The target was an antibiotic biosynthesis monooxygenase from Actinomycetota.

Target sequence: MAVICTVRIPHDLEKVQQVEADNAEVMQAIMAAAQKYMTGHRRTARDGEVMDLDEFASREDYDAFIAEAAPSIRRYGELLGAPAQDTVYTVVEGG

Starting nanobody, numbered sequentially along the chain: DVQLQASGGGSVQAGGSLRLSCVASQNISSFLNMGWYRQVPGSQRERVALIWSGGTEYAGSVEGRFTISRDNAKNSIYLQMNNLKPEDSAVYYCRALGGRAYWGQGTQVTVSS

Co-folded model of the target and the binder:
Amino acid sequence: MAVICTVRIPHDLEKVQQVEADNAEVMQAIMAAAQKYMTGHRRTARDGEVMDLDEFASREDYDAFIAEAAPSIRRYGELLGAPAQDTVYTVVEGG
Amino acid sequence: DVQLQASGGGSVQAGGSLRLSCVASQNISSFLNMGWYRQVPGSQRERVALIWSGGTEYAGSVEGRFTISRDNAKNSIYLQMNNLKPEDSAVYYCRALGGRAYWGQGTQVTVSS
Repeated sequence: MAVICTVRIPHDLEKVQQVEADNAEVMQAIMAAAQKYMTGHRRTARDGEVMDLDEFASREDYDAFIAEAAPSIRRYGELLGAPAQDTVYTVVEGG
Repeated sequence: DVQLQASGGGSVQAGGSLRLSCVASQNISSFLNMGWYRQVPGSQRERVALIWSGGTEYAGSVEGRFTISRDNAKNSIYLQMNNLKPEDSAVYYCRALGGRAYWGQGTQVTVSS
């Protein structure tokens, strides 16, 4: 069954975008894994928080994404000064 | 709804060049990434090139010969294919990853020896 990972990043959108632009090598590894395993991505924002909604065809695909990208995801959290909060949900209705 | 239109395929002799274009029906800056894939009949689609706001990535078999680029003002990505080889013959597809994965219609590339 498909899963959605919510990724909460406690920073303004501009800060997140700046860190990503300044650290292309970290983002390259994450992008390579996302291209393999993600079936959808939406980035949302409110004051002081960015929330990504990352969709995968199965929990197995999410786990493979994490296994491939883990060192870069950890580095990304270090650059932002705090790890993002990830929560995985199973898609039970909708598309 | 997002639509992707790929074009620029054709027939060329080995050593030649082609430029593929893919135009999107919305701002491409809203996608996480875009890329080019190719497929030979009987095989799975394989990634050729990937582009996002911070960089590019290429399959080893095309690195140094192919260049992916984008033009946000035209909502387009491109694939410049130089020094083409018969093994580059395939249907080429563009792909965008946004709220879901979107695929363009293929464009045929045929390279004769």

All structures and binding effects described here were predicted by computer, and none is an experimental result.

The first mutant was p.Leu32Met/p.Leu97Val/p.Gly99Pro. In the parent (the best design so far), Leu32 of CDR1 lay against target Met31 and His41. In CDR3, Leu97 covered target Met38, Thr39 and Gly40, while Gly99 grazed target Gly40, His41 and Arg42. The mutant was expected to be a weaker binder, and it could not be placed reliably on the target. Valine's shorter reach or proline's rigidity may have disturbed CDR3.

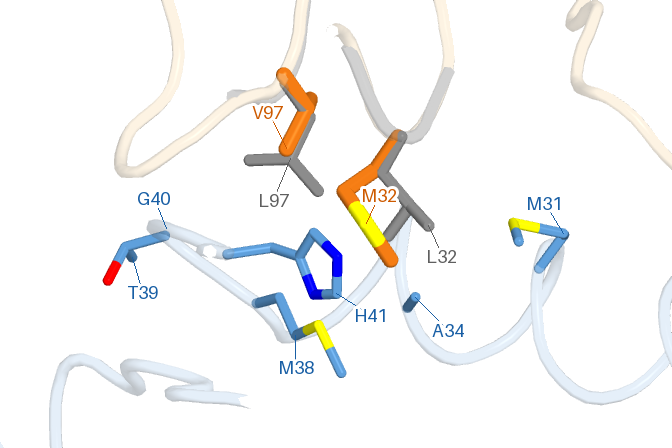
p.Leu32Met and p.Leu97Val overlaid on the parent's pose near target Met31, Met38 and His41, with old side chains gray, new ones orange and target residues blue. Throughout, dashed lines are the polar contacts of just the one model drawn; some don't hold up in repeat predictions, and the text doesn't count them.

Next came p.Leu32Gly/p.Glu57Asp/p.Ala101Pro. Leu32 rested on target Met31 and His41, Glu57 of CDR2 brushed target Gln28 and Ala32, and Ala101 of CDR3 shared a backbone hydrogen bond with target Thr39. A weaker binder was predicted, with an uncertain position. Proline has no amide hydrogen and may have upset the backbone pairing, though the other changes could also have contributed.

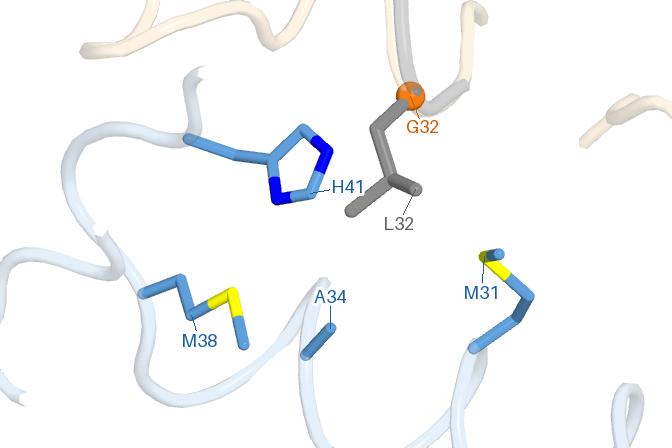
p.Leu32Gly on the parent's pose, near target Met31 and His41.

p.Leu97Tyr changed only the leucine lying across target Met38, Thr39 and Gly40. This was expected to make the nanobody a weaker binder, and no dependable complex emerged. The spot probably had too little room for a large, rigid ring.

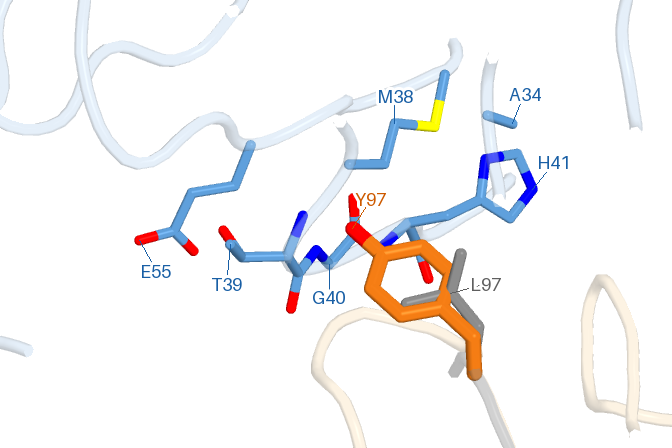
p.Leu97Tyr on the parent's pose, beside target Met38, Thr39 and Gly40.

In p.Leu50Tyr/p.Leu97Val/p.Gly98Ser, the Leu97 contact was altered along with Leu50 of CDR2, which touched target Met31 and Gln35, and Gly98 of CDR3, whose backbone bonded to that of target His41. The prediction was for a weaker binder with no settled placement. Resizing both leucines may have spoiled the fit.

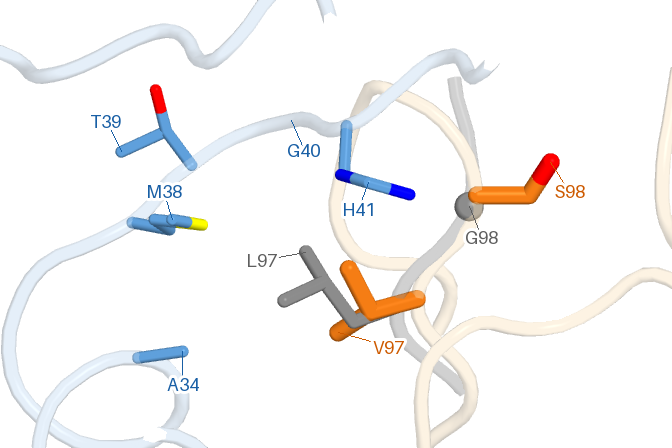
p.Leu97Val and p.Gly98Ser on the parent's pose, along target Met38 to His41.

p.Arg100Gly removed a CDR3 side chain that only skimmed target Thr39 and Gly40. The mutant was expected to be a weaker binder, and its docking was unclear. Such light contact did not explain the loss, but glycine may have left the loop too flexible.

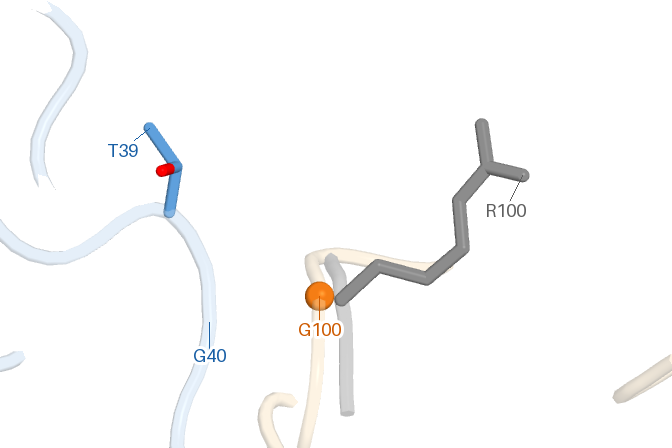
p.Arg100Gly on the parent's pose, with target Thr39 and Gly40.

p.Arg95Val/p.Leu97Val shortened Arg95 of CDR3, in faint contact with target Gln35 and Met38, and Leu97, which lay on target Met38 to Gly40. Modelling pointed to a weaker binder and gave no trustworthy complex. The valines perhaps fell short of the target surface.

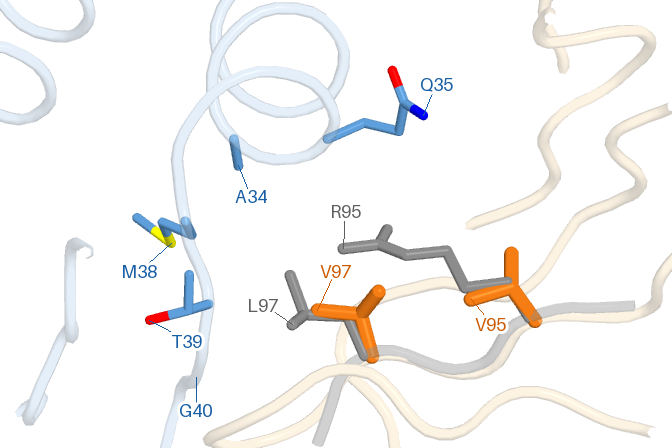
p.Arg95Val and p.Leu97Val on the parent's pose, near target Gln35, Met38 and Thr39.

p.Leu32Ser/p.Trp52Tyr/p.Gly99Ser touched all three loops. Trp52 of CDR2 leaned on Gln28 and Met31 in a target helix, Leu32 met target Met31 and His41, and Gly99 sat at the fringe of the interface. A weaker binder was expected, and its orientation was left in doubt. Tyrosine offers less ring surface than tryptophan, a possible but unisolated cause.

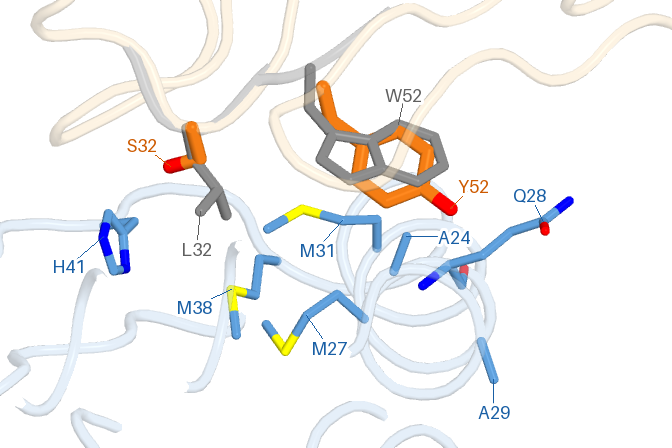
p.Leu32Ser and p.Trp52Tyr on the parent's pose, around target Gln28, Met31 and His41.

p.Leu97Ile/p.Gly98Phe replaced the neighbours that ran along target Met38 to His41. The pair was predicted to yield a weaker binder, with no firm placement. Branching near the backbone at 97 or bulk at 98 could have kept CDR3 away from the target strand.

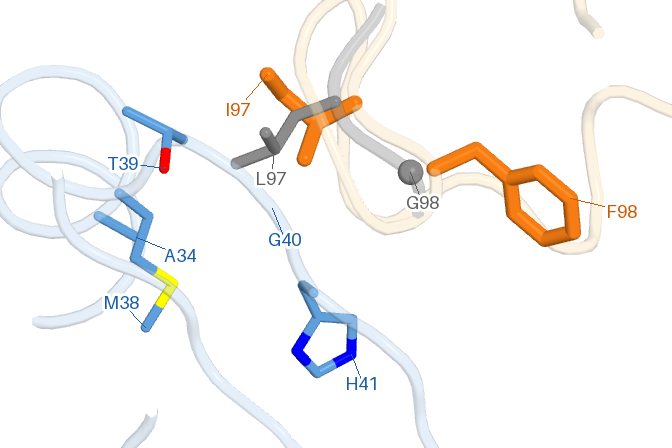
p.Leu97Ile and p.Gly98Phe on the parent's pose, along target Met38 to His41.

p.Leu32Ser/p.Trp52Tyr/p.Arg100Gly changed Leu32 and Trp52, which both touched target Met31, and Arg100, near target Thr39. This mutant was also expected to be a weaker binder and had no reliable docking. p.Arg100Gly had been unfavorable alone, so the result said little about the other changes.

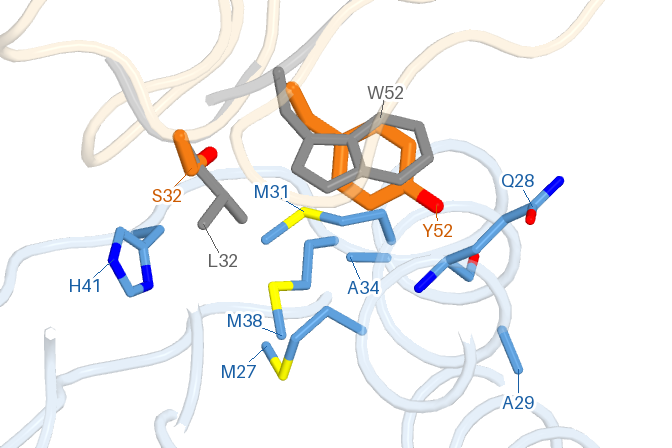
p.Leu32Ser and p.Trp52Tyr on the parent's pose, near target Gln28, Met31 and His41.

p.Gly98Ala added a methyl group to the residue whose backbone paired with target His41. The expectation was a weaker binder, and the modelled complex was uncertain. Alanine can make the same backbone bond, so the contacts offered no explanation.

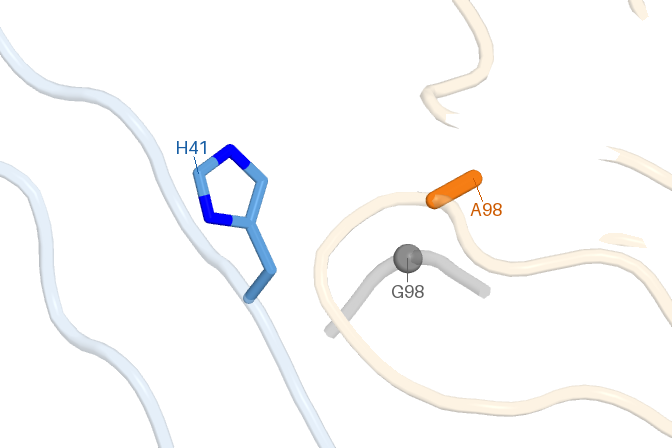
p.Gly98Ala beside target His41.

p.Gly98Gln put a longer, polar side chain on that same partner of target His41. It too was predicted to give a weaker binder that could not be positioned with confidence. Glutamine may have been too large to sit so near the strand.

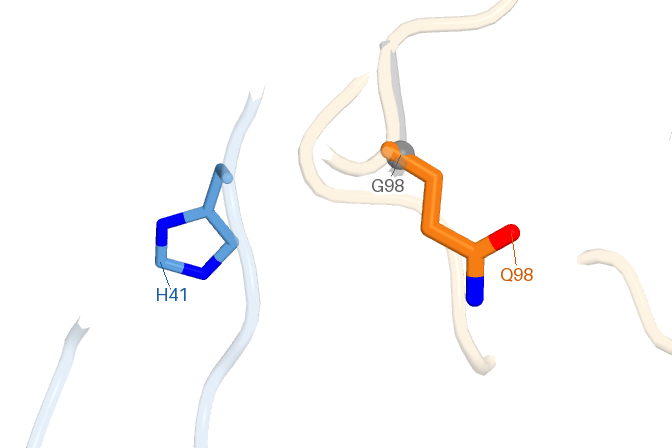
p.Gly98Gln on the parent's pose, beside target His41.

With p.Leu97Glu/p.Gly99Leu, the changes fell on Leu97, over target Met38 to Gly40, and Gly99, just within reach of target Arg42. The resulting nanobody was expected to be a weaker binder, without a clear binding mode. Burying a carboxylate where leucine had been would probably be costly.

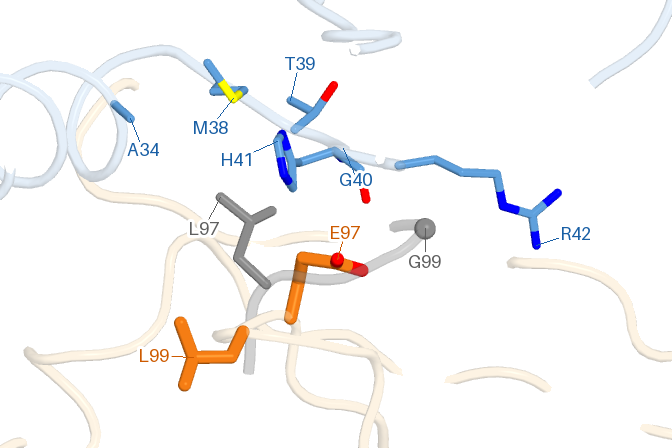
p.Leu97Glu and p.Gly99Leu along target Met38 to Arg42.

p.Trp52Tyr/p.Glu57Leu/p.Gly99Ser exchanged the tryptophan on target Gln28 and Met31, plus the marginal contacts of Glu57 with the target helix and Gly99 with the target strand. Predictions again indicated a weaker binder of uncertain placement. Losing tryptophan was a plausible cause, though it was not separated from the rest.

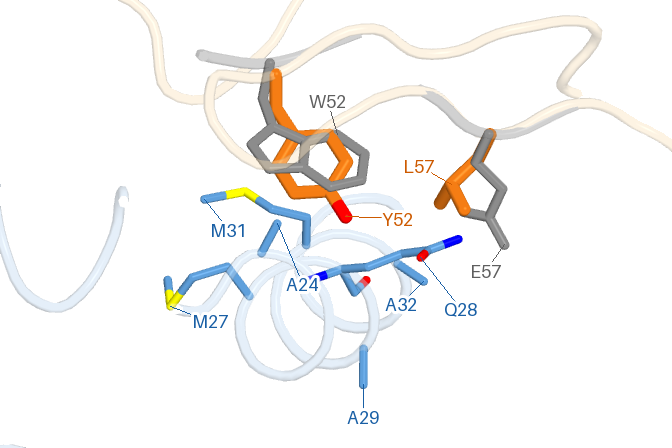
p.Trp52Tyr and p.Glu57Leu on the parent's pose, by target Gln28, Met31 and Ala32.

p.Gly99Arg gave a long side chain to the glycine that grazed target Gly40, His41 and Arg42. The mutant was expected to be a stronger binder and became the parent. Arg99 lay against target Arg42, and Trp52 gained contact with target Met27. Arginines can stack their flat guanidinium groups, and the added contact may have outweighed the repulsion between like charges.

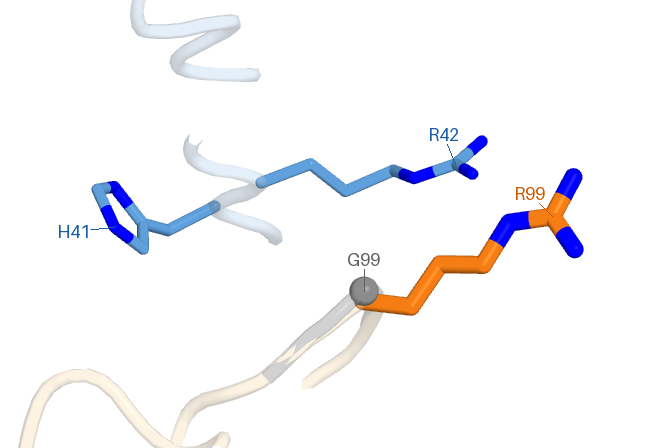
p.Gly99Arg next to target His41 and Arg42.

On that parent, p.Trp52Phe/p.Arg100Gly/p.Ala101Ser altered Trp52, now on target Met27, Gln28 and Met31, along with the lightly engaged Arg100 and Ala101, the backbone partner of target Thr39. A much weaker binder was expected, and no credible complex was found. A smaller ring and a looser CDR3 may both have counted.

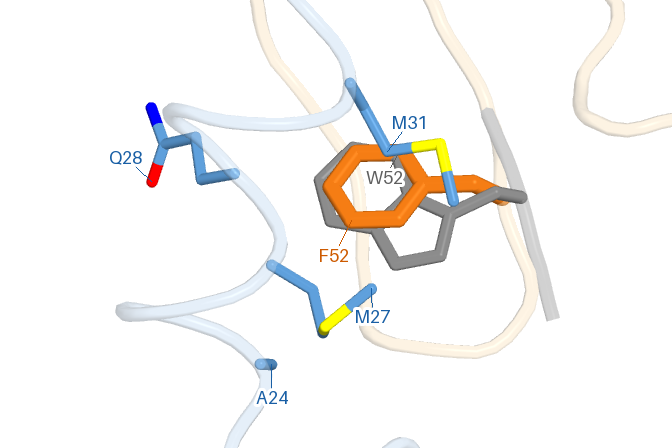
p.Trp52Phe on the parent's pose, near target Met27, Gln28 and Met31.

In p.Leu32Ser/p.Asn33Phe/p.Ser53Gly, Leu32 had rested on target Met31 and His41, Asn33 of CDR1 had brushed target Met31, Ala34 and Gln35, and Ser53 of CDR2 had no consistent contact. This mutant was expected to be a much stronger binder, and all three changes were kept. Ser32 touched and hydrogen-bonded to target His41, while Phe33 settled against target Met31 and Gln35. Gly53 stayed clear, but nearby Thr56 gained a backbone hydrogen bond to target Gln28. Phenylalanine may have taken over covering the nonpolar methionine, which could explain why serine was now acceptable at 32, although no change was isolated.

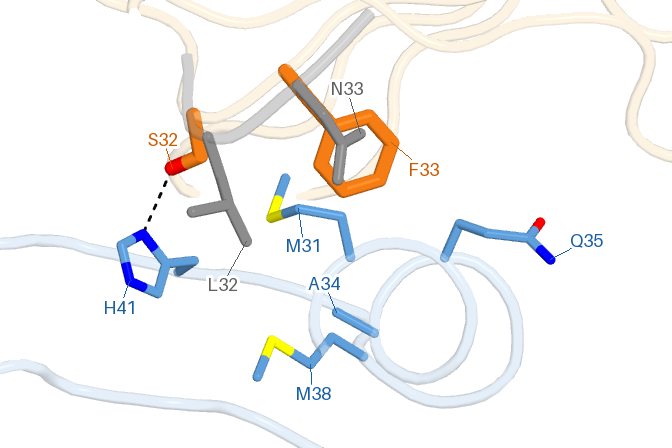
p.Leu32Ser and p.Asn33Phe with target Met31, Gln35 and His41.

p.Gly55Leu/p.Gly98Ala changed a CDR2 glycine with no lasting target contact and the CDR3 glycine paired with target His41. Together they were predicted to make a stronger binder, which became the parent. Leu55 reached along the target helix to Glu20, Ala24, Met27 and Met31, and Ala98 kept the backbone bond. Phe33 added contact with target Ala34. Trp52 left target Gln28, touched target Glu20 and hydrogen-bonded to target His41, with which Ser32 lost contact. Since p.Gly98Ala alone had been unfavorable in an earlier parent, the new nonpolar packing of Leu55 was the likelier source of the gain, but it was not tested separately.

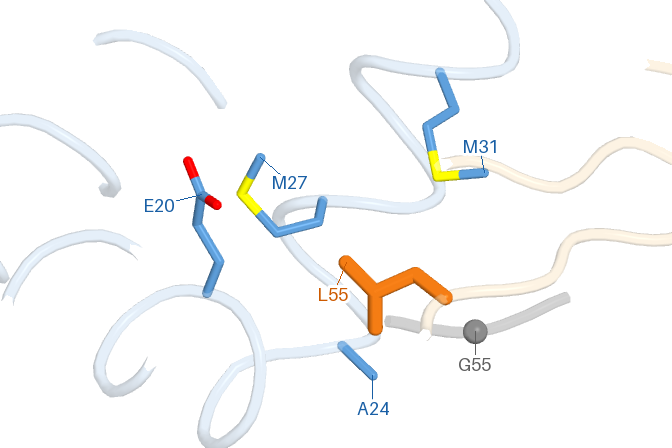
p.Gly55Leu with target Glu20, Ala24, Met27 and Met31.

p.Leu50Arg/p.Ala98Ile/p.Arg99Lys replaced Leu50 on target Met31 and Gln35, Ala98 opposite target His41, and Arg99 against target Arg42. The mutant was expected to be a much weaker binder, with no reliable position on the target. Charge beside the methionine, crowding at the strand and the loss of arginine stacking were all possible reasons.

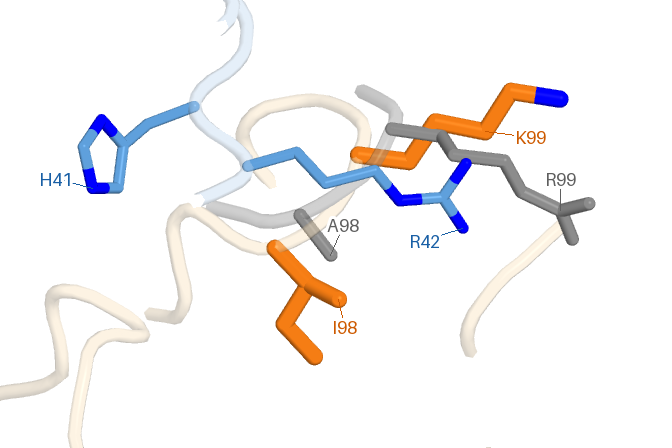
p.Ala98Ile and p.Arg99Lys near target His41 and Arg42.

The best design overall carried p.Leu32Ser/p.Asn33Phe/p.Ser53Gly/p.Gly55Leu/p.Gly98Ala/p.Gly99Arg. It was expected to be a much stronger binder than the starting nanobody, and its interface was predicted with confidence.

Best sequence: DVQLQASGGGSVQAGGSLRLSCVASQNISSFSFMGWYRQVPGSQRERVALIWGGLTEYAGSVEGRFTISRDNAKNSIYLQMNNLKPEDSAVYYCRALARRAYWGQGTQVTVSS

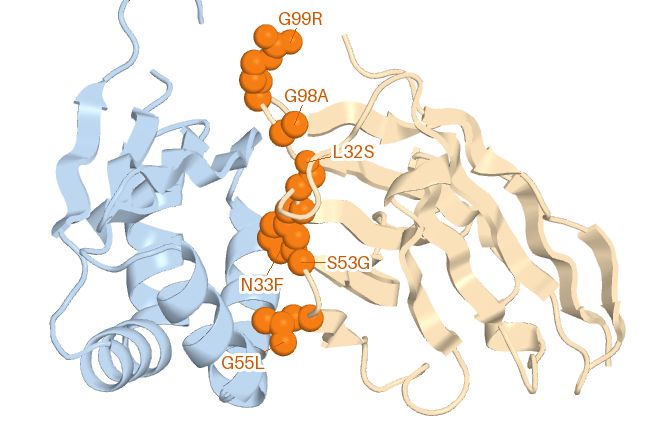
The whole final complex, with the target pale blue, the binder pale orange and side chains that differ from the start as orange spheres.

For this target, the predictions favored covering the helix around Met27 and Met31 with large nonpolar side chains, supplied by the binder's Phe33, Leu50, Trp52 and Leu55. Trp52 also reached the target strand at His41 and Arg43. Polar contacts bordered that patch, with hydrogen bonds from the binder's Tyr37 and Arg95 to target Gln35 and from Thr56 to target Gln28. Along the strand, the favored CDR3 had leucine at 97, backbone bonds from a small residue at 98 to target His41 and from Ala101 to target Thr39, and arginine at 99 against target Arg42.

The predictions disfavored tyrosine at binder position 97, glutamine at 98 and glycine at 100, each tested alone. Alanine at 98 was unfavorable alone and accepted only in a later combination. Every other replacement of Leu97 and every replacement of Leu50, Trp52 or Ala101 also appeared in a mutant expected to bind more weakly, though always alongside other changes. The predicted gains came from mutants that kept those residues and added side-chain contact where there had been little or none, at 33, 55 and 99.